Antibody variants against ribosomal RNA large subunit methyltransferase E

The target is ribosomal RNA large subunit methyltransferase E from the Parcubacteria group: MYRKDRKEEYYTKKAKKEGYPARSVYKLKEIDETFGVIKEGDLVLDLGSAPGSWLSYISKKAGKVYGIDENETEIGGDNIVFIRKDINDESVLDMIRGLKFDSVVADLSPKTTGIRFLDSGLSLELSERAFFIAKKVLKEGGDFVCKIFESQESSDFIKSIGPSFKMIKRFRPKAVLRKSKEFYIVAKGFKKSKLTLGDCSESSFCVKVK

The starting antibody Fv, with heavy (HC) and light (LC) chains each numbered sequentially: VH: QVQLQESGPGLVKPSETLSLTCTVSGFSSFVLFIHWVRQAPGKGLEWLGVILNNGQAAYNTPFTSRLTISVDTSKNQFSLKLSSVTAADTAVYYCARQRYSTFDHWGQGTLVTVSS VL: EIVLTQSPDFQSVTPKEKVTITCRASQSVGDYLHWYQQKPDQSPKLLIKHGSLLLSGIPSRFSGSGSGTDFTLTINSLEAEDAATYYCQQLKIAPLTFGQGTKLEIK

Every structure and effect on binding described here is a computer prediction, not a measurement.

What does HC Phe30Trp + Phe33Tyr do to the starting design? It is predicted to be severely damaging. HC Phe30 lies against target Asp156, Phe157 and Ser160, and HC Phe33 against target Leu118, Gly121 and Leu122. With the larger side chains, the antibody cannot be placed reliably. Crowding is plausible, but either change could be responsible.

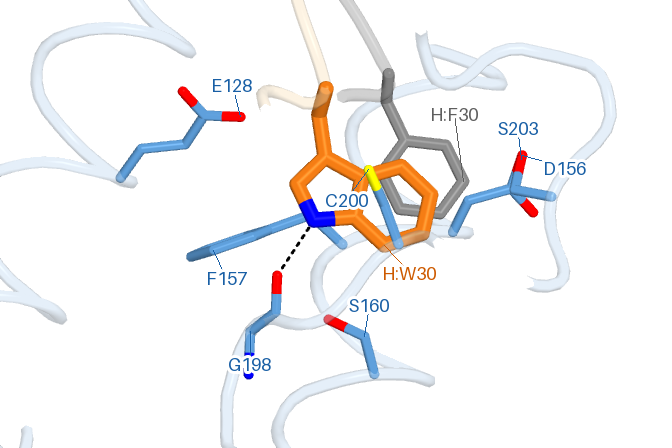
HC Phe30Trp, with the old side chain gray, the new one orange and target residues, including Asp156, Phe157 and Ser160, blue. Only one of the repeated predictions is pictured each time, with dashes for its possible hydrogen bonds; the text goes by what most predictions agree on, which may be fewer bonds.

How does HC Val50Gly fare? Predicted affinity is far lower. The valine touches target Leu118, whereas the variant yields no dependable model of the complex. Glycine removes a hydrophobic side chain and may also loosen the surrounding backbone.

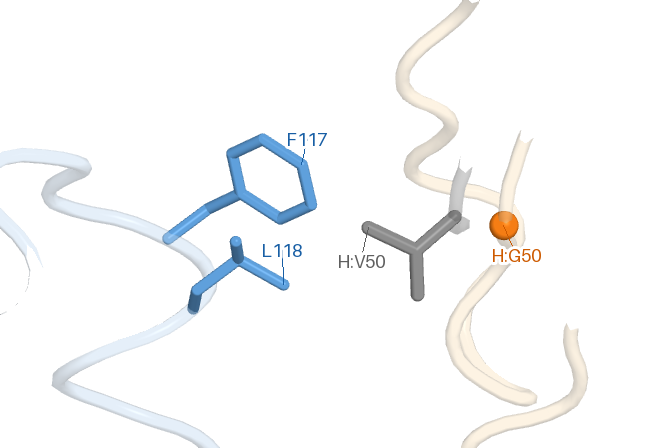
HC Val50Gly beside target Phe117 and Leu118.

What follows from HC Asp104Ile? It is predicted to be tolerated, with no clear gain, so the starting design stays. Neither side chain keeps a contact with the target. Elsewhere, HC Asn54 gains a hydrogen bond to target Glu153 and LC Lys49 a salt bridge to target Asp86, without evident benefit.

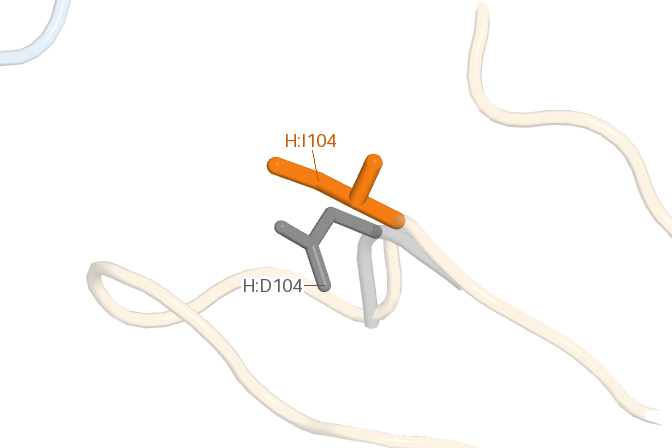
HC Asp104Ile, with the old binder overlaid on the new pose and no target residue close enough to show.

And LC Lys92Arg + Ile93Asn? The pair is predicted to boost binding and gives the best design so far. LC Lys92 only grazes target Lys111, while the longer arginine donates a hydrogen bond to the backbone of target Thr112. LC residue 93 makes no lasting contact in either form, though an indirect contribution remains possible.

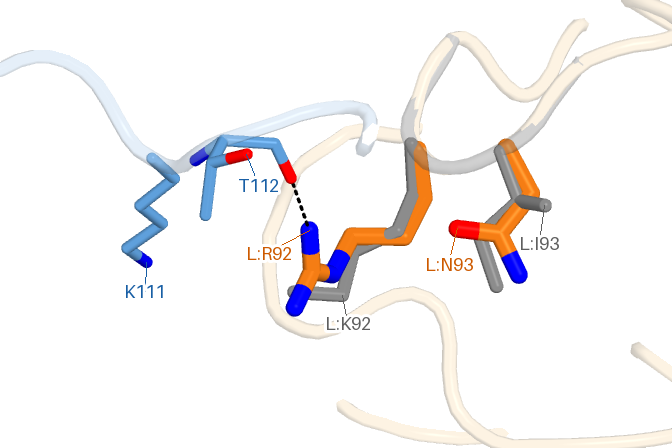
LC Lys92Arg + Ile93Asn near target Lys111 and Thr112, with the old binder overlaid on the new pose.

What happens when HC Phe30Ile + Gln56Asn is added? This variant is expected to be a much weaker binder. HC Ile30 still meets target Asp156 and Phe157 but misses Ser160 and Val207, which the ring reaches. HC residue 56 stays on target Phe117. The antibody shifts and HC Ser29 loses its hydrogen bond to target Glu128, so the shorter side chains may seat it less well.

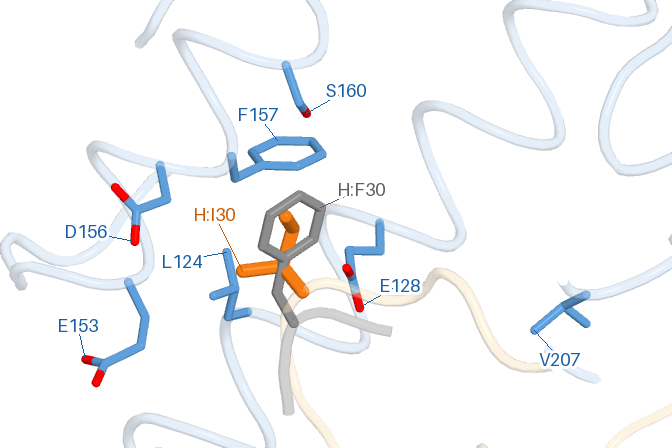
HC Phe30Ile among target Glu128, Asp156, Phe157, Ser160 and Val207.

What is the effect of HC Tyr100Lys? It is predicted to diminish binding sharply. The tyrosine rests against target Asn88, Glu125 and Arg129. Lysine keeps the backbone hydrogen bond to Glu125 and adds a bond to the backbone of Asn88, but gives up much of the packing and puts a positive charge near Arg129. Lost packing and repulsion probably outweigh the new bond.

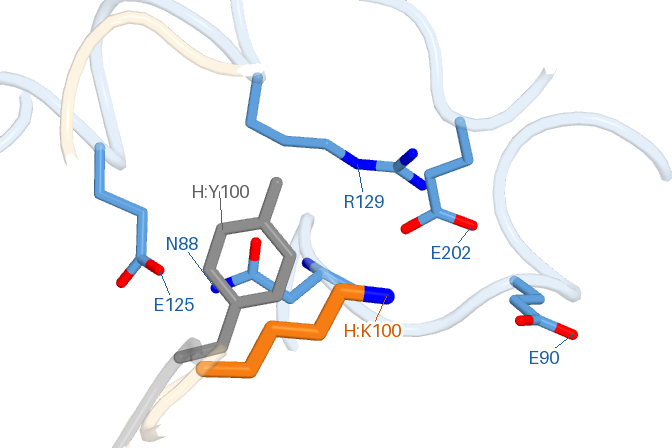
HC Tyr100Lys with target Asn88, Glu125 and Arg129.

How does HC Gln56Phe + LC Tyr32Gln compare? Predicted affinity is far lower than for the best design so far. There, HC Gln56 contacts target Phe117 and LC Tyr32 contacts target Lys111. The variant's placement is too uncertain for contacts to explain the loss.

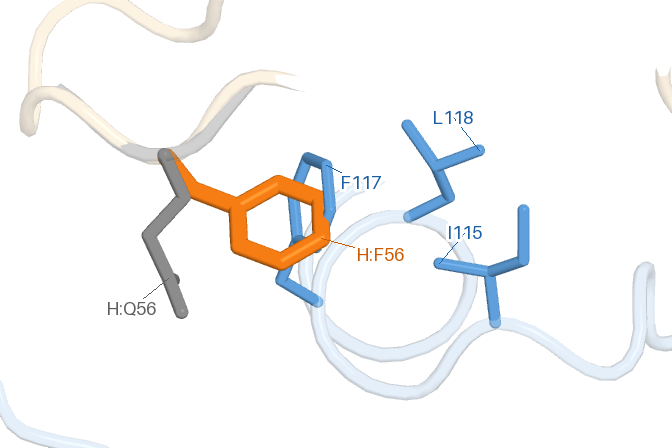
HC Gln56Phe, overlaid on the earlier design's pose, near target Ile115, Phe117 and Leu118.

What about HC Phe30Met + Leu52Thr? The pair is predicted to be highly damaging, and no trustworthy arrangement of the complex emerges. A flexible chain replaces the ring that meets target Phe157, and a small polar residue replaces the leucine on target Phe117. Either could erode hydrophobic packing.

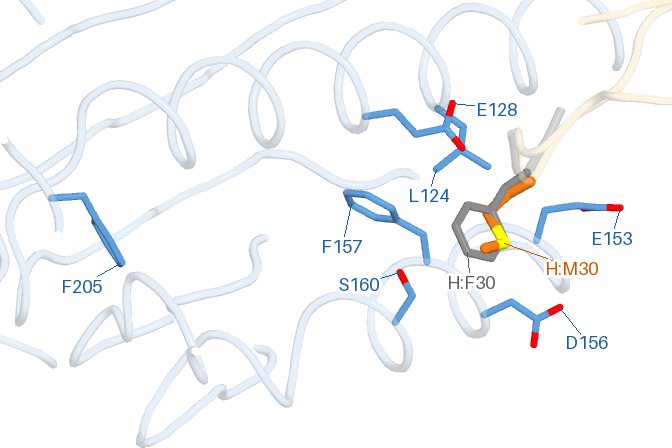
HC Phe30Met with target Asp156, Phe157 and Ser160.

Where does HC Phe30Leu + Gln56Asn stand? It is expected to be a far weaker binder. HC Leu30 retains target Asp156 and Phe157 but loses Ser160, Val207 and the backbone hydrogen bond to Glu128. HC Asn56 still touches target Phe117, while the antibody moves and HC Ser29 again loses Glu128. This suggests a preference for phenylalanine, although both the leucine and isoleucine variants also carry HC Gln56Asn.

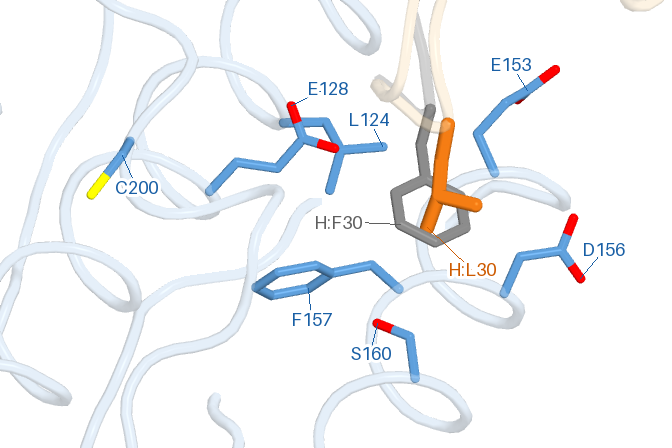
HC Phe30Leu beside target Glu128, Asp156, Phe157 and Ser160.

What does HC Phe33Ile do? It is predicted to be advantageous and is carried forward. Isoleucine keeps the hydrophobic contacts with target Leu118 and Leu122 while giving up Gly121 and Glu125. Backbone hydrogen bonds appear between HC Phe27 and target Val209, and between HC Ser29 and target Val207. The smaller side chain may let this loop settle closer, offsetting the loss of HC Val50's contact with target Leu118 and HC Arg99's salt bridge to target Glu128.

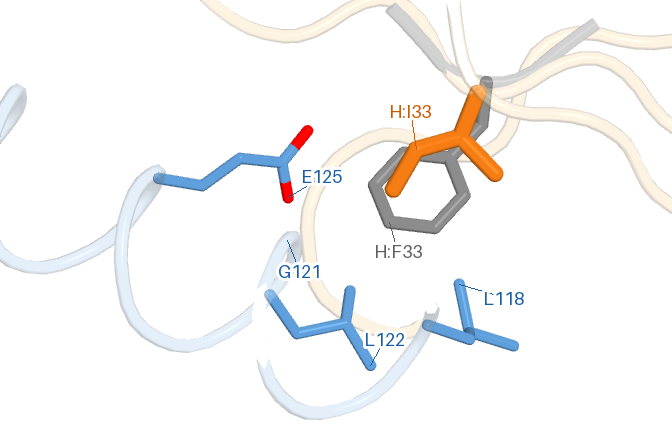
HC Phe33Ile with target Leu118, Gly121, Leu122 and Glu125.

How does HC Thr102Val fare on that design? Predicted affinity is lower. Neither residue holds a target contact. HC Asn53 trades target Val207 for Phe205, and HC Asn76 leaves target Val209, but these indirect differences do not clearly explain the result.

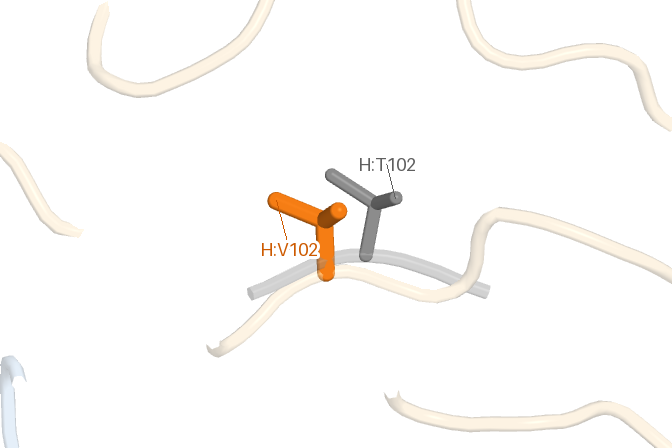
HC Thr102Val, with no target residue near enough to show.

And HC Tyr100Phe + LC Arg92Lys? Together they are predicted to diminish binding. Phenylalanine preserves the ring's packing on target Asn88, Glu125 and Leu126 and adds Arg129, but the lysine lacks arginine's hydrogen bond to target Thr112. The backbone bonds to target Val207 and Val209 also disappear. The cost cannot be assigned to either change alone.

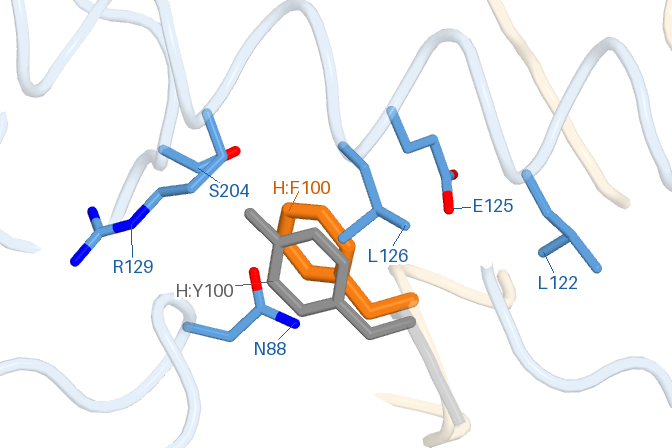
HC Tyr100Phe among target Asn88, Glu125, Leu126 and Arg129.

What comes of LC Tyr32Asn + Leu55Met? The variant is expected to be a stronger binder and becomes the best design so far. LC Tyr32 lies against target Lys111 and hydrogen bonds to its backbone, whereas asparagine only brushes that loop. LC residue 55 has no stable contact before or after. LC Lys49 gains a salt bridge to target Asp89, and LC His50 a hydrogen bond to target Glu70. These may account for the gain, even though LC Arg92 loses its bond to target Thr112 and LC Asp31 nears the similarly charged target Glu70.

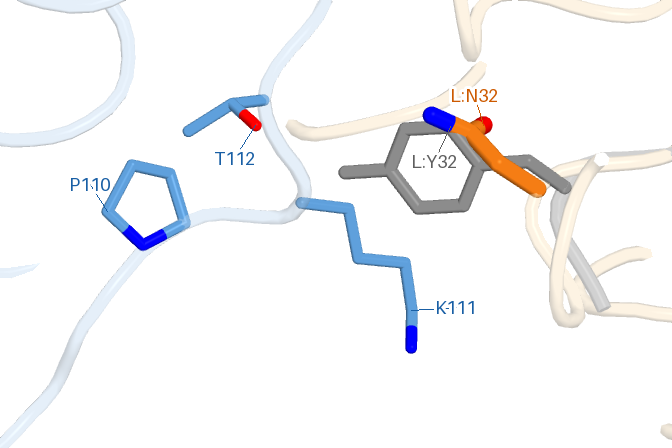
LC Tyr32Asn beside target Pro110, Lys111 and Thr112.

What is the effect of HC Asn54Glu + Ala57Tyr? It is predicted to be very damaging, leaving the binding position unresolved. HC Asn54 hydrogen bonds to target Glu153, which would probably repel a glutamate. HC Ala57 just reaches target Phe117, and a tyrosine there might not fit.

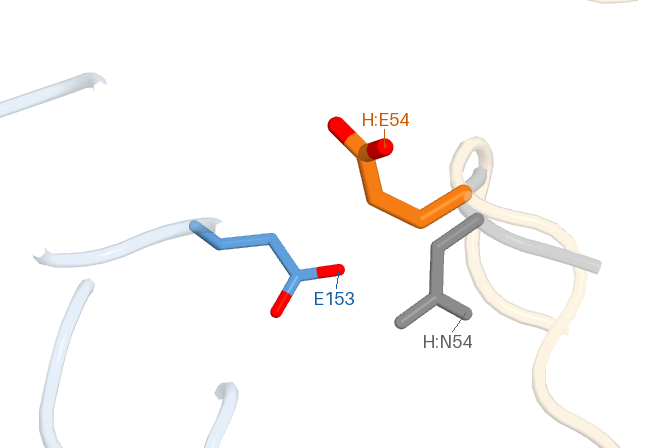
HC Asn54Glu, overlaid on the earlier design's pose, beside target Glu153.

How does HC Phe27Leu + Arg99Tyr compare? Its predicted affinity is lower. HC residue 27 exchanges packing on target Val209 for a backbone hydrogen bond with Cys206. HC Tyr99 still touches target Glu125 but cannot form arginine's salt bridges to Glu125 and Glu128, a likely cost on this acidic patch. LC Lys49 also loses target Asp89.

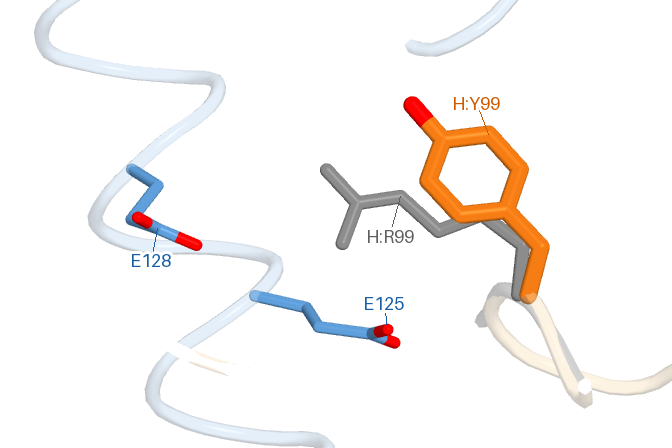
HC Arg99Tyr with target Glu125 and Glu128.

What about HC Ser29Asp + LC Asp31Trp? The pair is predicted to diminish binding greatly. HC Ser29 hydrogen bonds to target Glu128 and pairs its backbone with target Val207; aspartate loses these bonds and sets a negative charge beside Glu128. LC Trp31 removes the like-charge pairing with target Glu70 but also the salt bridge to target Lys111. Both changes could contribute.

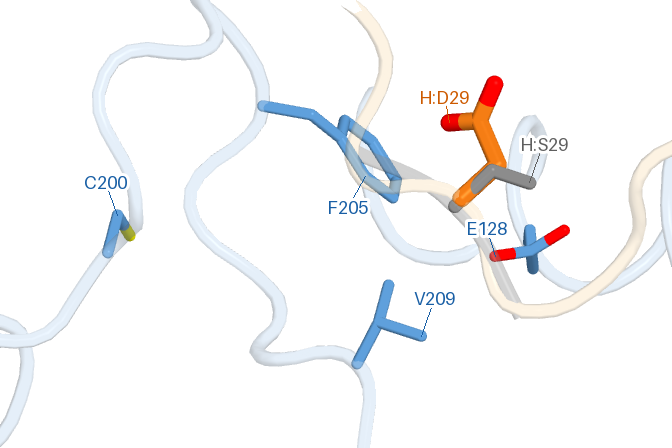
HC Ser29Asp near target Glu128, Phe205 and Val209.

The best design overall carries HC Phe33Ile and LC Tyr32Asn + Leu55Met + Lys92Arg + Ile93Asn, and its predicted affinity is far higher than the starting design's: VH: QVQLQESGPGLVKPSETLSLTCTVSGFSSFVLIIHWVRQAPGKGLEWLGVILNNGQAAYNTPFTSRLTISVDTSKNQFSLKLSSVTAADTAVYYCARQRYSTFDHWGQGTLVTVSS VL: EIVLTQSPDFQSVTPKEKVTITCRASQSVGDNLHWYQQKPDQSPKLLIKHGSLLMSGIPSRFSGSGSGTDFTLTINSLEAEDAATYYCQQLRNAPLTFGQGTKLEIK

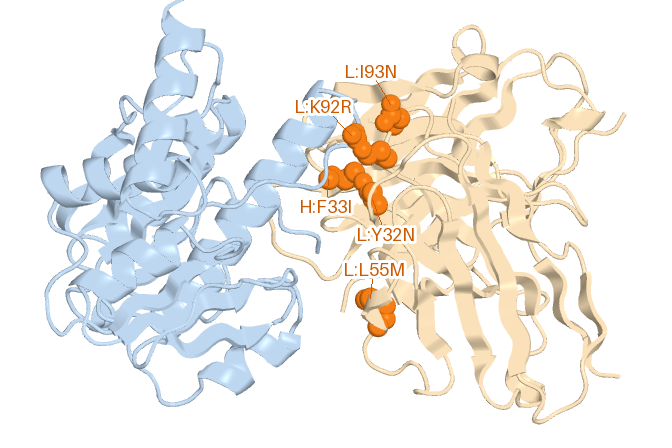
The final complex, with the target pale blue, the binder pale orange and side chains that differ from the start as orange spheres.

Against this target, the predictions favor a hydrophobic heavy-chain surface bordered by well-matched polar groups. Isoleucine suits HC 33 better than phenylalanine against target Leu118 and Leu122, valine suits HC 50 far better than glycine, and tyrosine suits HC 100 far better than lysine beside target Arg129. Paired changes suggest, less firmly, keeping HC Phe30 against target Phe157, and HC Leu52 and Gln56 against target Phe117.

The target's acidic residues appear to favor hydrogen bond donors and positive charges: HC Ser29 at target Glu128, HC Asn54 at target Glu153, HC Arg99 at target Glu125 and Glu128, and the unvaried LC Lys49 at target Asp86 and Asp89. LC Asn32 and Arg92 are favored together with their partner changes. The predictions argue against putting like charges together at HC 29, 54 or 100, and against assuming that a residue with no target contact, such as HC Thr102, is free to change.